# Mutating a minibinder against a bacterial CBM6 domain-containing protein

The target is a bacterial CBM6 domain-containing protein.

Target sequence: MFELGDGGIGVMPDPSDNPDNHHRPHHDAGTRISFELANVGDAGGNARVGVEVDGNFVEEWSSDFLNPGDPAVAGFVRLGRLGEGSHNVLIFVNPGSGSRDHTENTFDVV

Starting binder: LDYNYLYRNDDLVVLIFIADSAEDLDLEALKAEMSRLGPEYTASVVEDDGKVYAIFFFPGGAEEIARRIQ

Modelled complex:
Amino acid sequence: MFELGDGGIGVMPDPSDNPDNHHRPHHDAGTRISFELANVGDAGGNARVGVEVDGNFVEEWSSDFLNPGDPAVAGFVRLGRLGEGSHNVLIFVNPGSGSRDHTENTFDVV
Amino acid sequence: LDYNYLYRNDDLVVLIFIADSAEDLDLEALKAEMSRLGPEYTASVVEDDGKVYAIFFFPGGAEEIARRIQ
């Protein structure tokens, strides 16, 4: 059973697509998210986390193999360039991973 | 404190440090500084695009942590 970190999702400019060094999400840079994931179950496995932006599936992030009780790991996923305005990112643990956990973040792109 | 990126909301502070290699990151020095900010954090290291990212998550005490990093 996999769980997402309690704080939710961090949202930032993508360091690999941020030529003007913006410090917050910006339409002239890529946007990237970070989140924590832990195996809180009884068996080892790989977590799969779906990522949706504004209701559209963008990518599935997969963890390396995690044993129960291993330290939490970070997902670090690119959303690409987003237009100015408000956006919503939703992440969810794939139901096939033994549980259904989810969280979301509504953020502004300037 | 010389972080590359900061994210904060009511429940979370995320600090990200970026280096060209794991050797340049000096993870133990960063962990010592992060312990000074708050006793409860998790740290992950991600290698991507020829860079190394140290990502620190501070849950729960976001307002207090944010005050300390200013």

Every structure and every effect on binding described here comes from computation, and none from experiment.

## 1. Asp2 to Asn

Binder Asp2 sits in a loop and has no lasting contact with the target. With Asn there, the design is about as likely to bind, by the model. The amide finds no partner either, so this charge seems unimportant. The starting design remains the baseline.

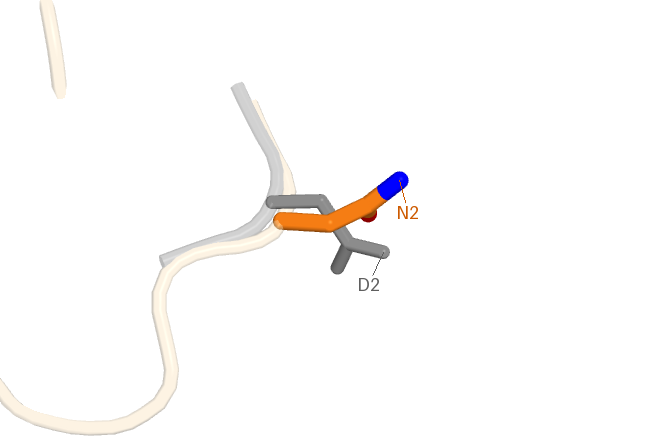
Asp2 to Asn, with the old side chain gray and the new one orange; target residues, blue in the close-ups, are too distant to appear here. Here and below, any dashes link polar atoms that lie close in one sampled model; the text counts only contacts that most of the models share.

## 2. Asp10 to Glu

Asp10, another binder loop residue without a steady partner, becomes Glu. The predicted chance of binding is essentially unchanged, and the baseline stands. The extra methylene does not bring the carboxylate into stable contact with the target.

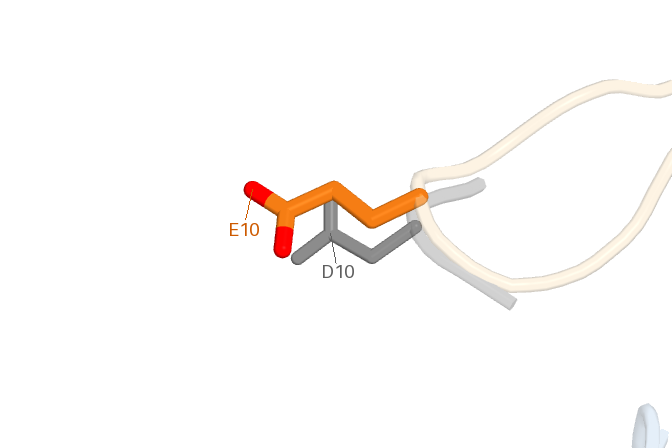
Asp10 to Glu, with no target residue near enough to draw.

## 3. Phe57 to Trp

On the binder's fourth strand, Phe57 lies against target Ser34, Phe35, Glu36 and Ala74. The Trp variant is far less likely to bind, by the model, and is dropped. It cannot be placed reliably on the target. Perhaps the indole is too large for a patch that accommodates a phenyl ring.

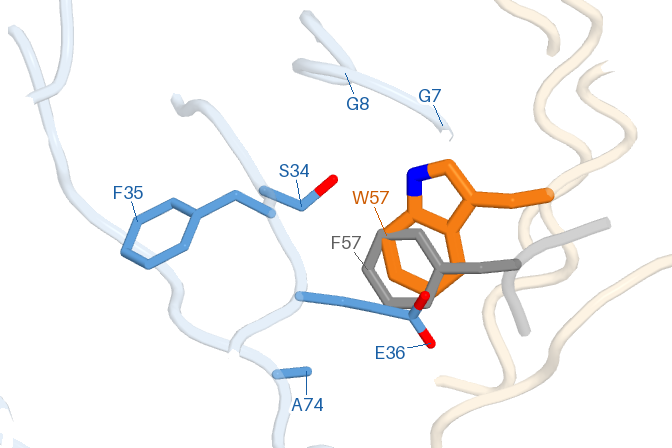
Phe57 to Trp, with target Gly7, Gly8, Ser34, Phe35, Glu36 and Ala74.

## 4. Phe57 to Ser

The same binder ring, covering target Ser34 through Glu36 and Ala74, now gives way to Ser. By the model, binding becomes much less likely, so Phe stays. No dependable complex emerges. A small polar side chain presumably leaves bare the surface that the ring buries.

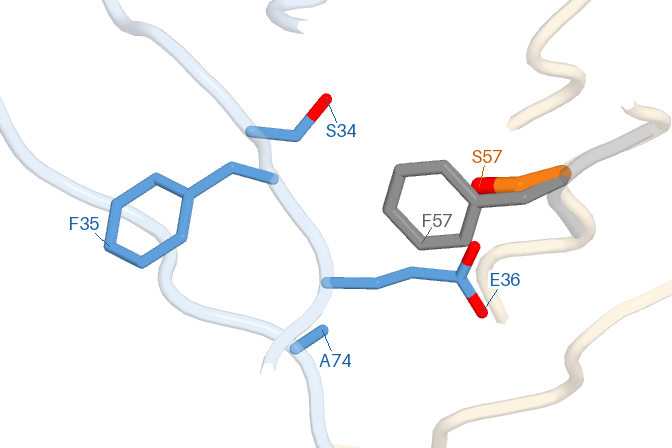
Phe57 to Ser, overlaid on the baseline's pose, with target Ser34, Phe35, Glu36 and Ala74.

## 5. Asp11 to Thr, Thr42 to Ser and Gly60 to Lys

In the binder's loops, Asp11 grazes target Gly7 and Gly60 has no steady contact. Thr42, on the third strand, rests against target Glu36 and hydrogen-bonds to it. The triple variant is more likely to bind, by the model, and becomes the baseline.

Ser42 keeps the hydrogen bond without the packing, while neither Thr11 nor Lys60 engages the target consistently. Elsewhere, binder Ser44 gains a hydrogen bond to the backbone of target Ala72, and binder Asp49 a salt bridge to target Arg32. These may reflect a slightly better seating, but no single mutation can be credited.

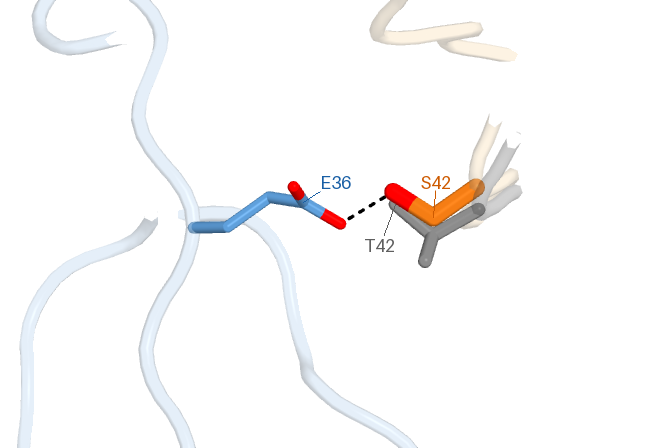
Thr42 to Ser, with target Glu36.

## 6. Tyr5 to Phe

Tyr5, on the binder's first strand, packs against target Met12, Pro13 and Pro15 and hydrogen-bonds to target Asn18. Removing its hydroxyl makes the design less likely to bind in the model, and Tyr is retained. Phe still meets both prolines but loses Asn18 and Met12. The hydroxyl probably both supplies a polar contact and helps position the ring.

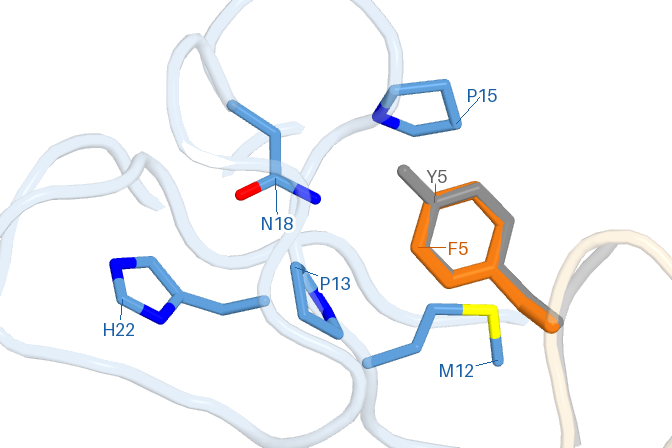
Tyr5 to Phe, with target Met12, Pro13, Pro15, Asn18 and His22.

## 7. Tyr5 to Glu, Ile16 to Leu and Ser42 to Leu

This variant changes binder Tyr5, with its contacts to target Met12, Pro13, Pro15 and Asn18; Ile16, on the second strand against target Met12 and Phe76; and Ser42, hydrogen-bonded to target Glu36. The model finds it far less likely to bind, and the baseline holds.

Its position on the target is uncertain. Glu would put charge on a largely nonpolar patch, Leu16 alters the side chain's branching, and Leu42 has no hydroxyl to offer. Any of these could be responsible.

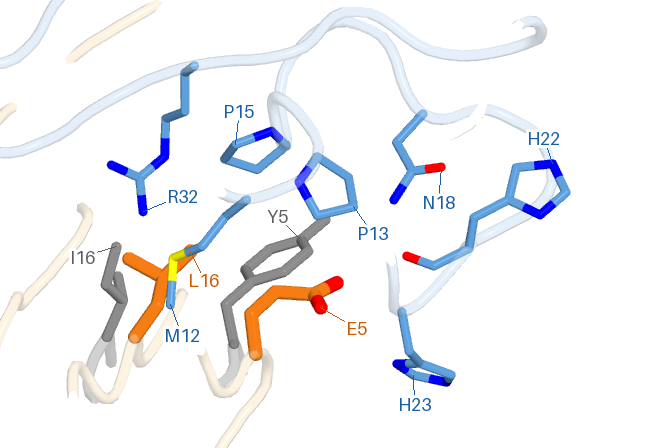
Tyr5 to Glu and Ile16 to Leu, with target residues including Met12, Pro13, Pro15 and Asn18.

## 8. Asp48 to Asn

Asp48, on the binder's third strand, forms salt bridges with target Arg32 and Arg78. Swapping it for Asn leaves the design much less likely to bind, by the model, and Asp is kept. The variant has no convincing placement. Since Asn is nearly the same size and shape, the lost negative charge is the probable cause.

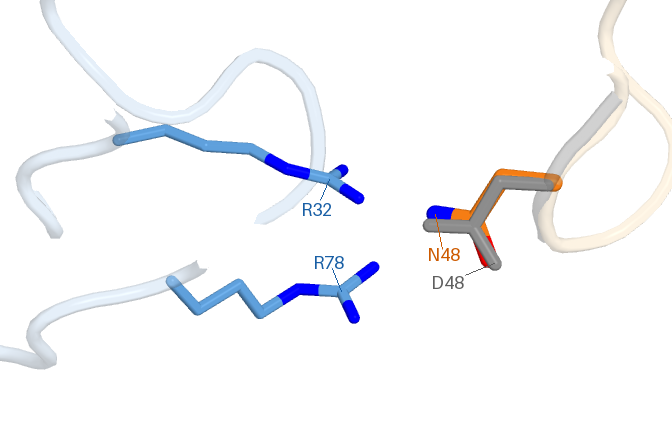
Asp48 to Asn, overlaid on the baseline's pose, with target Arg32 and Arg78.

## 9. Asp48 to Phe

Here Phe replaces the binder carboxylate that pairs with target Arg32 and Arg78. The modelled likelihood of binding falls sharply, and the mutation is discarded. No trustworthy arrangement of the two chains is found. Aromatic rings can stack on arginine, but that apparently cannot replace charge pairing here.

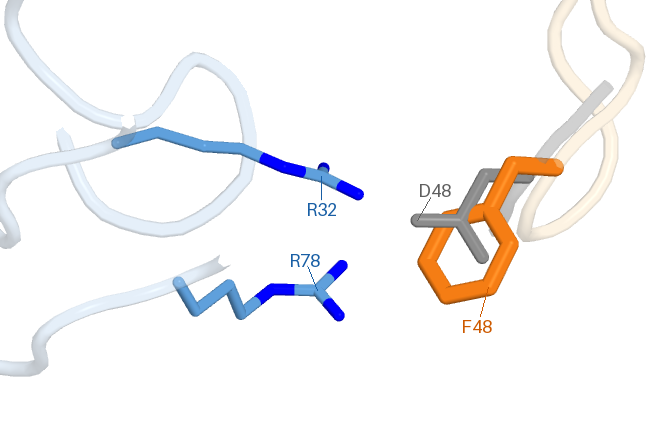
Asp48 to Phe, overlaid on the baseline's pose, with target Arg32 and Arg78.

## 10. Ile18 to Phe

Ile18, on the binder's second strand, touches target Pro15. With Phe in its place, the design is far less likely to bind, by the model, so Ile remains. The resulting complex is too uncertain to read contacts from. Binder Tyr5 and Tyr53 already lean on that proline, and a third ring may crowd them.

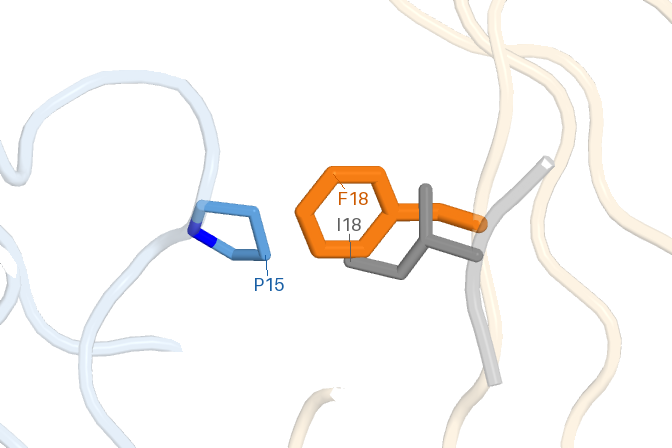
Ile18 to Phe, with target Pro15.

## 11. Ile55 to Met

Binder Ile55 rests on target Phe76 from the fourth strand. By the model, the Met variant is much less likely to bind, and it is set aside. It settles into no clear binding position. Both residues are hydrophobic, so shape may be the issue: compact, β-branched Ile suits a strand, whereas Met is longer and more flexible.

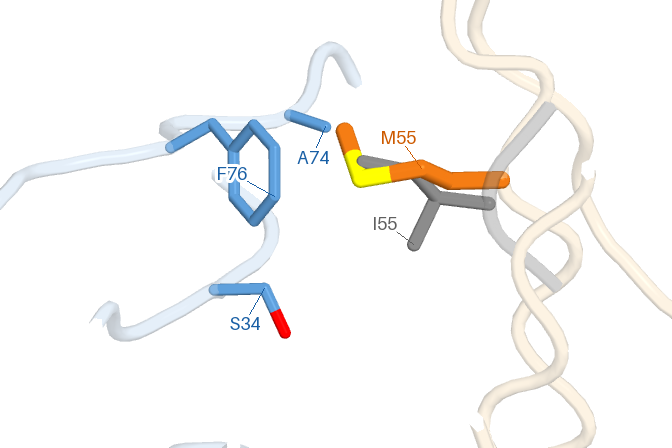
Ile55 to Met, with target Ser34, Ala74 and Phe76.

## 12. Tyr7 to Thr, Asp49 to Lys and Phe57 to Glu

Binder Tyr7, on the first strand, covers target Gly10 and Val11 and hydrogen-bonds to target Asn105. Asp49 reaches from a binder loop to target Arg32 and Arg78, and Phe57 occupies its patch around target Phe35. Mutating all three makes binding far less likely in the model, and none is carried forward.

The complex is poorly defined. Two rings are gone and a positive charge replaces an acid beside the arginines. Each change is plausibly harmful, but their effects cannot be separated.

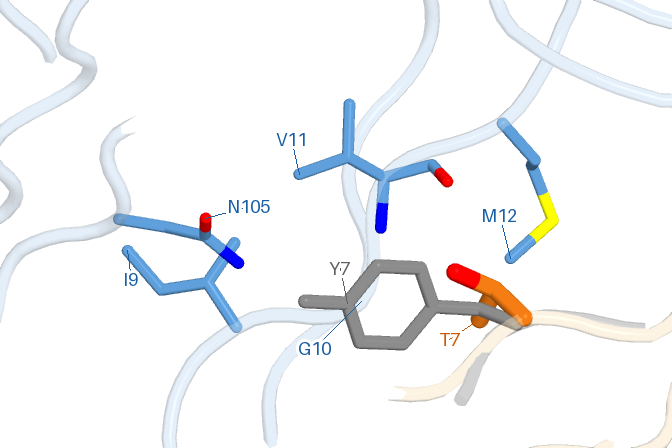
Tyr7 to Thr, overlaid on the baseline's pose, with target Ile9, Gly10, Val11, Met12 and Asn105.

## 13. Asp48 to Tyr

Binder Asp48, the partner of target Arg32 and Arg78, now becomes Tyr. This variant is far less likely to bind, by the model, and the baseline is unchanged. Its orientation on the target is unresolved. As with Asn and Phe, the side chain is neutral, which suggests that the arginine pair needs a true anion.

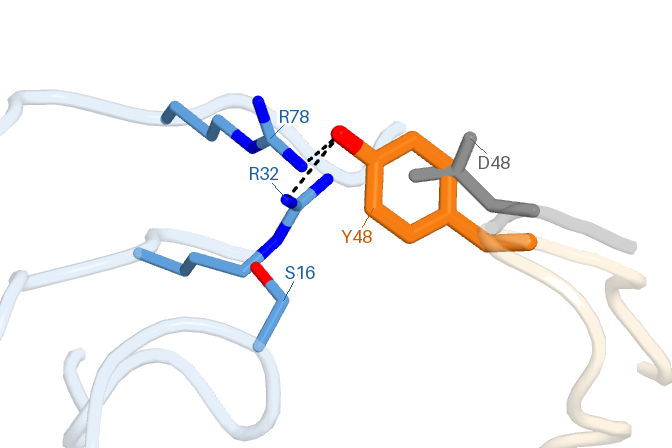
Asp48 to Tyr, with target Ser16, Arg32 and Arg78.

## 14. Phe57 to Asn

Asn takes the place of the binder ring lying on target Ser34, Phe35, Glu36 and Ala74. Binding is predicted to be much less likely, and Phe again stays.

Asn57 hydrogen-bonds to Ser34 and touches Glu36, but gives up Phe35 and Ala74. Other contacts shift too: binder Thr11 engages target Gly7, binder Tyr5 loses target Met12 and Pro13, and binder Tyr7 picks up Met12 while losing its bond to target Asn105. Together with Trp and Ser, this suggests that position 57 needs a nonpolar surface of about Phe's size to seat the binder.

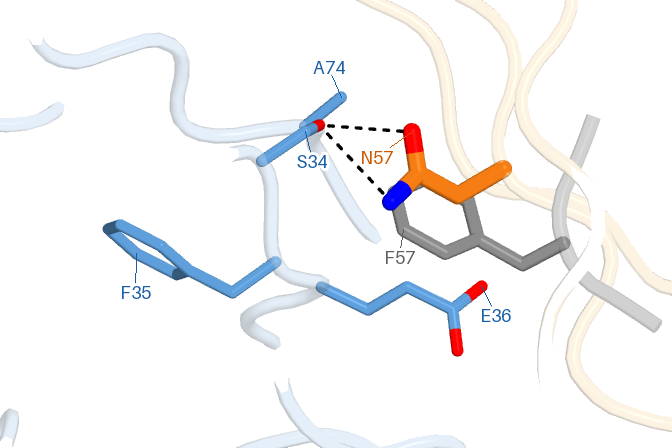
Phe57 to Asn, with target Ser34, Phe35, Glu36 and Ala74.

## 15. Ser44 to His

Ser44, on the binder's third strand, touches target Ala74 and hydrogen-bonds to the backbone of target Ala72. With His here, the design is more likely to bind, by the model, and this variant becomes the baseline.

His44 retains both contacts, adds a hydrogen bond to target Glu36, and packs against target Glu36, Ala72 and Val73. The imidazole seems to fill space that Ser leaves open while satisfying a nearby carboxylate. That apparently outweighs two losses: binder Asp49 releases target Arg32, and binder Phe57 no longer touches Ala74.

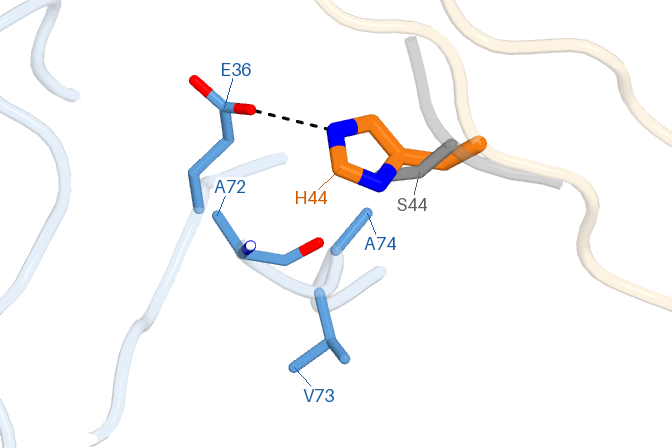
Ser44 to His, with target Glu36, Ala72, Val73 and Ala74.

## 16. Ala62 to Pro

Ala62 lies in the binder's second helix, with no persistent target contact. The model makes the Pro variant more likely to bind, and it is adopted.

Pro62 has no steady partner either. However, binder Thr11 now packs against target Gly7 and hydrogen-bonds to its backbone, and binder Leu12 reaches target Ile9. Proline may stiffen the start of the helix, but the contacts do not explain how the effect travels.

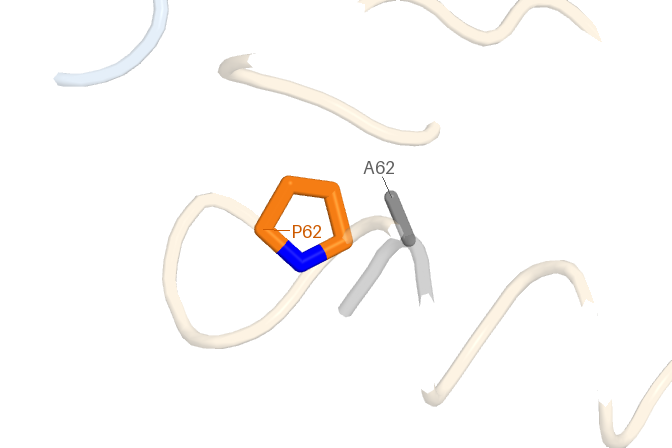
Ala62 to Pro, with no target residue near enough to draw.

## What the predictions favor

The best design carries Asp11 to Thr, Thr42 to Ser, Ser44 to His, Gly60 to Lys and Ala62 to Pro. By the model, it is far more likely to bind than the starting design, and its interface is predicted with confidence.

Final binder: LDYNYLYRNDTLVVLIFIADSAEDLDLEALKAEMSRLGPEYSAHVVEDDGKVYAIFFFPKGPEEIARRIQ

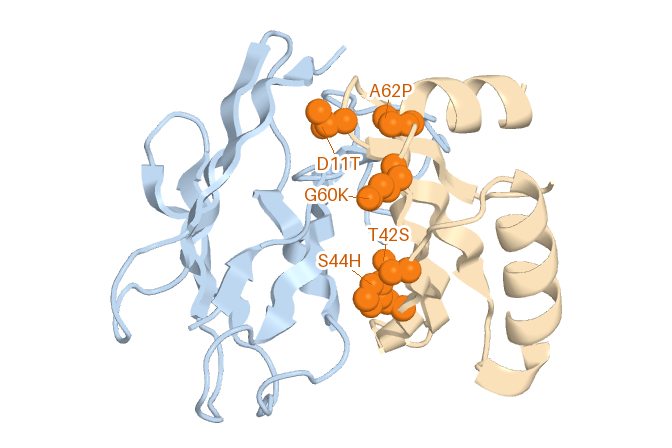
The final complex, with the target pale blue, the binder pale orange and the mutated side chains as orange spheres.

The predictions favor a binder sheet with closely fitted nonpolar side chains: Phe57 over target Ser34 to Glu36, Ile55 on target Phe76, and Ile18 on target Pro15. Binder Tyr5 does best with its hydroxyl available to target Asn18. Binder Tyr7 and Ile16 extend this surface, though neither is tested alone.

Among polar contacts, target Arg32 and Arg78 call for an acid at binder position 48, with Asp49 alongside. Target Glu36 suits hydrogen-bond donors at binder positions 42 and 44, where His also supplies packing. Conservative changes at binder loop positions 2 and 10 matter little.

The changes to avoid are neutralizing position 48, putting a larger ring or a small polar residue at 57, adding a ring at 18, and trading Ile for Met at 55. Even between hydrophobic residues, the modelled interface appears sensitive to shape.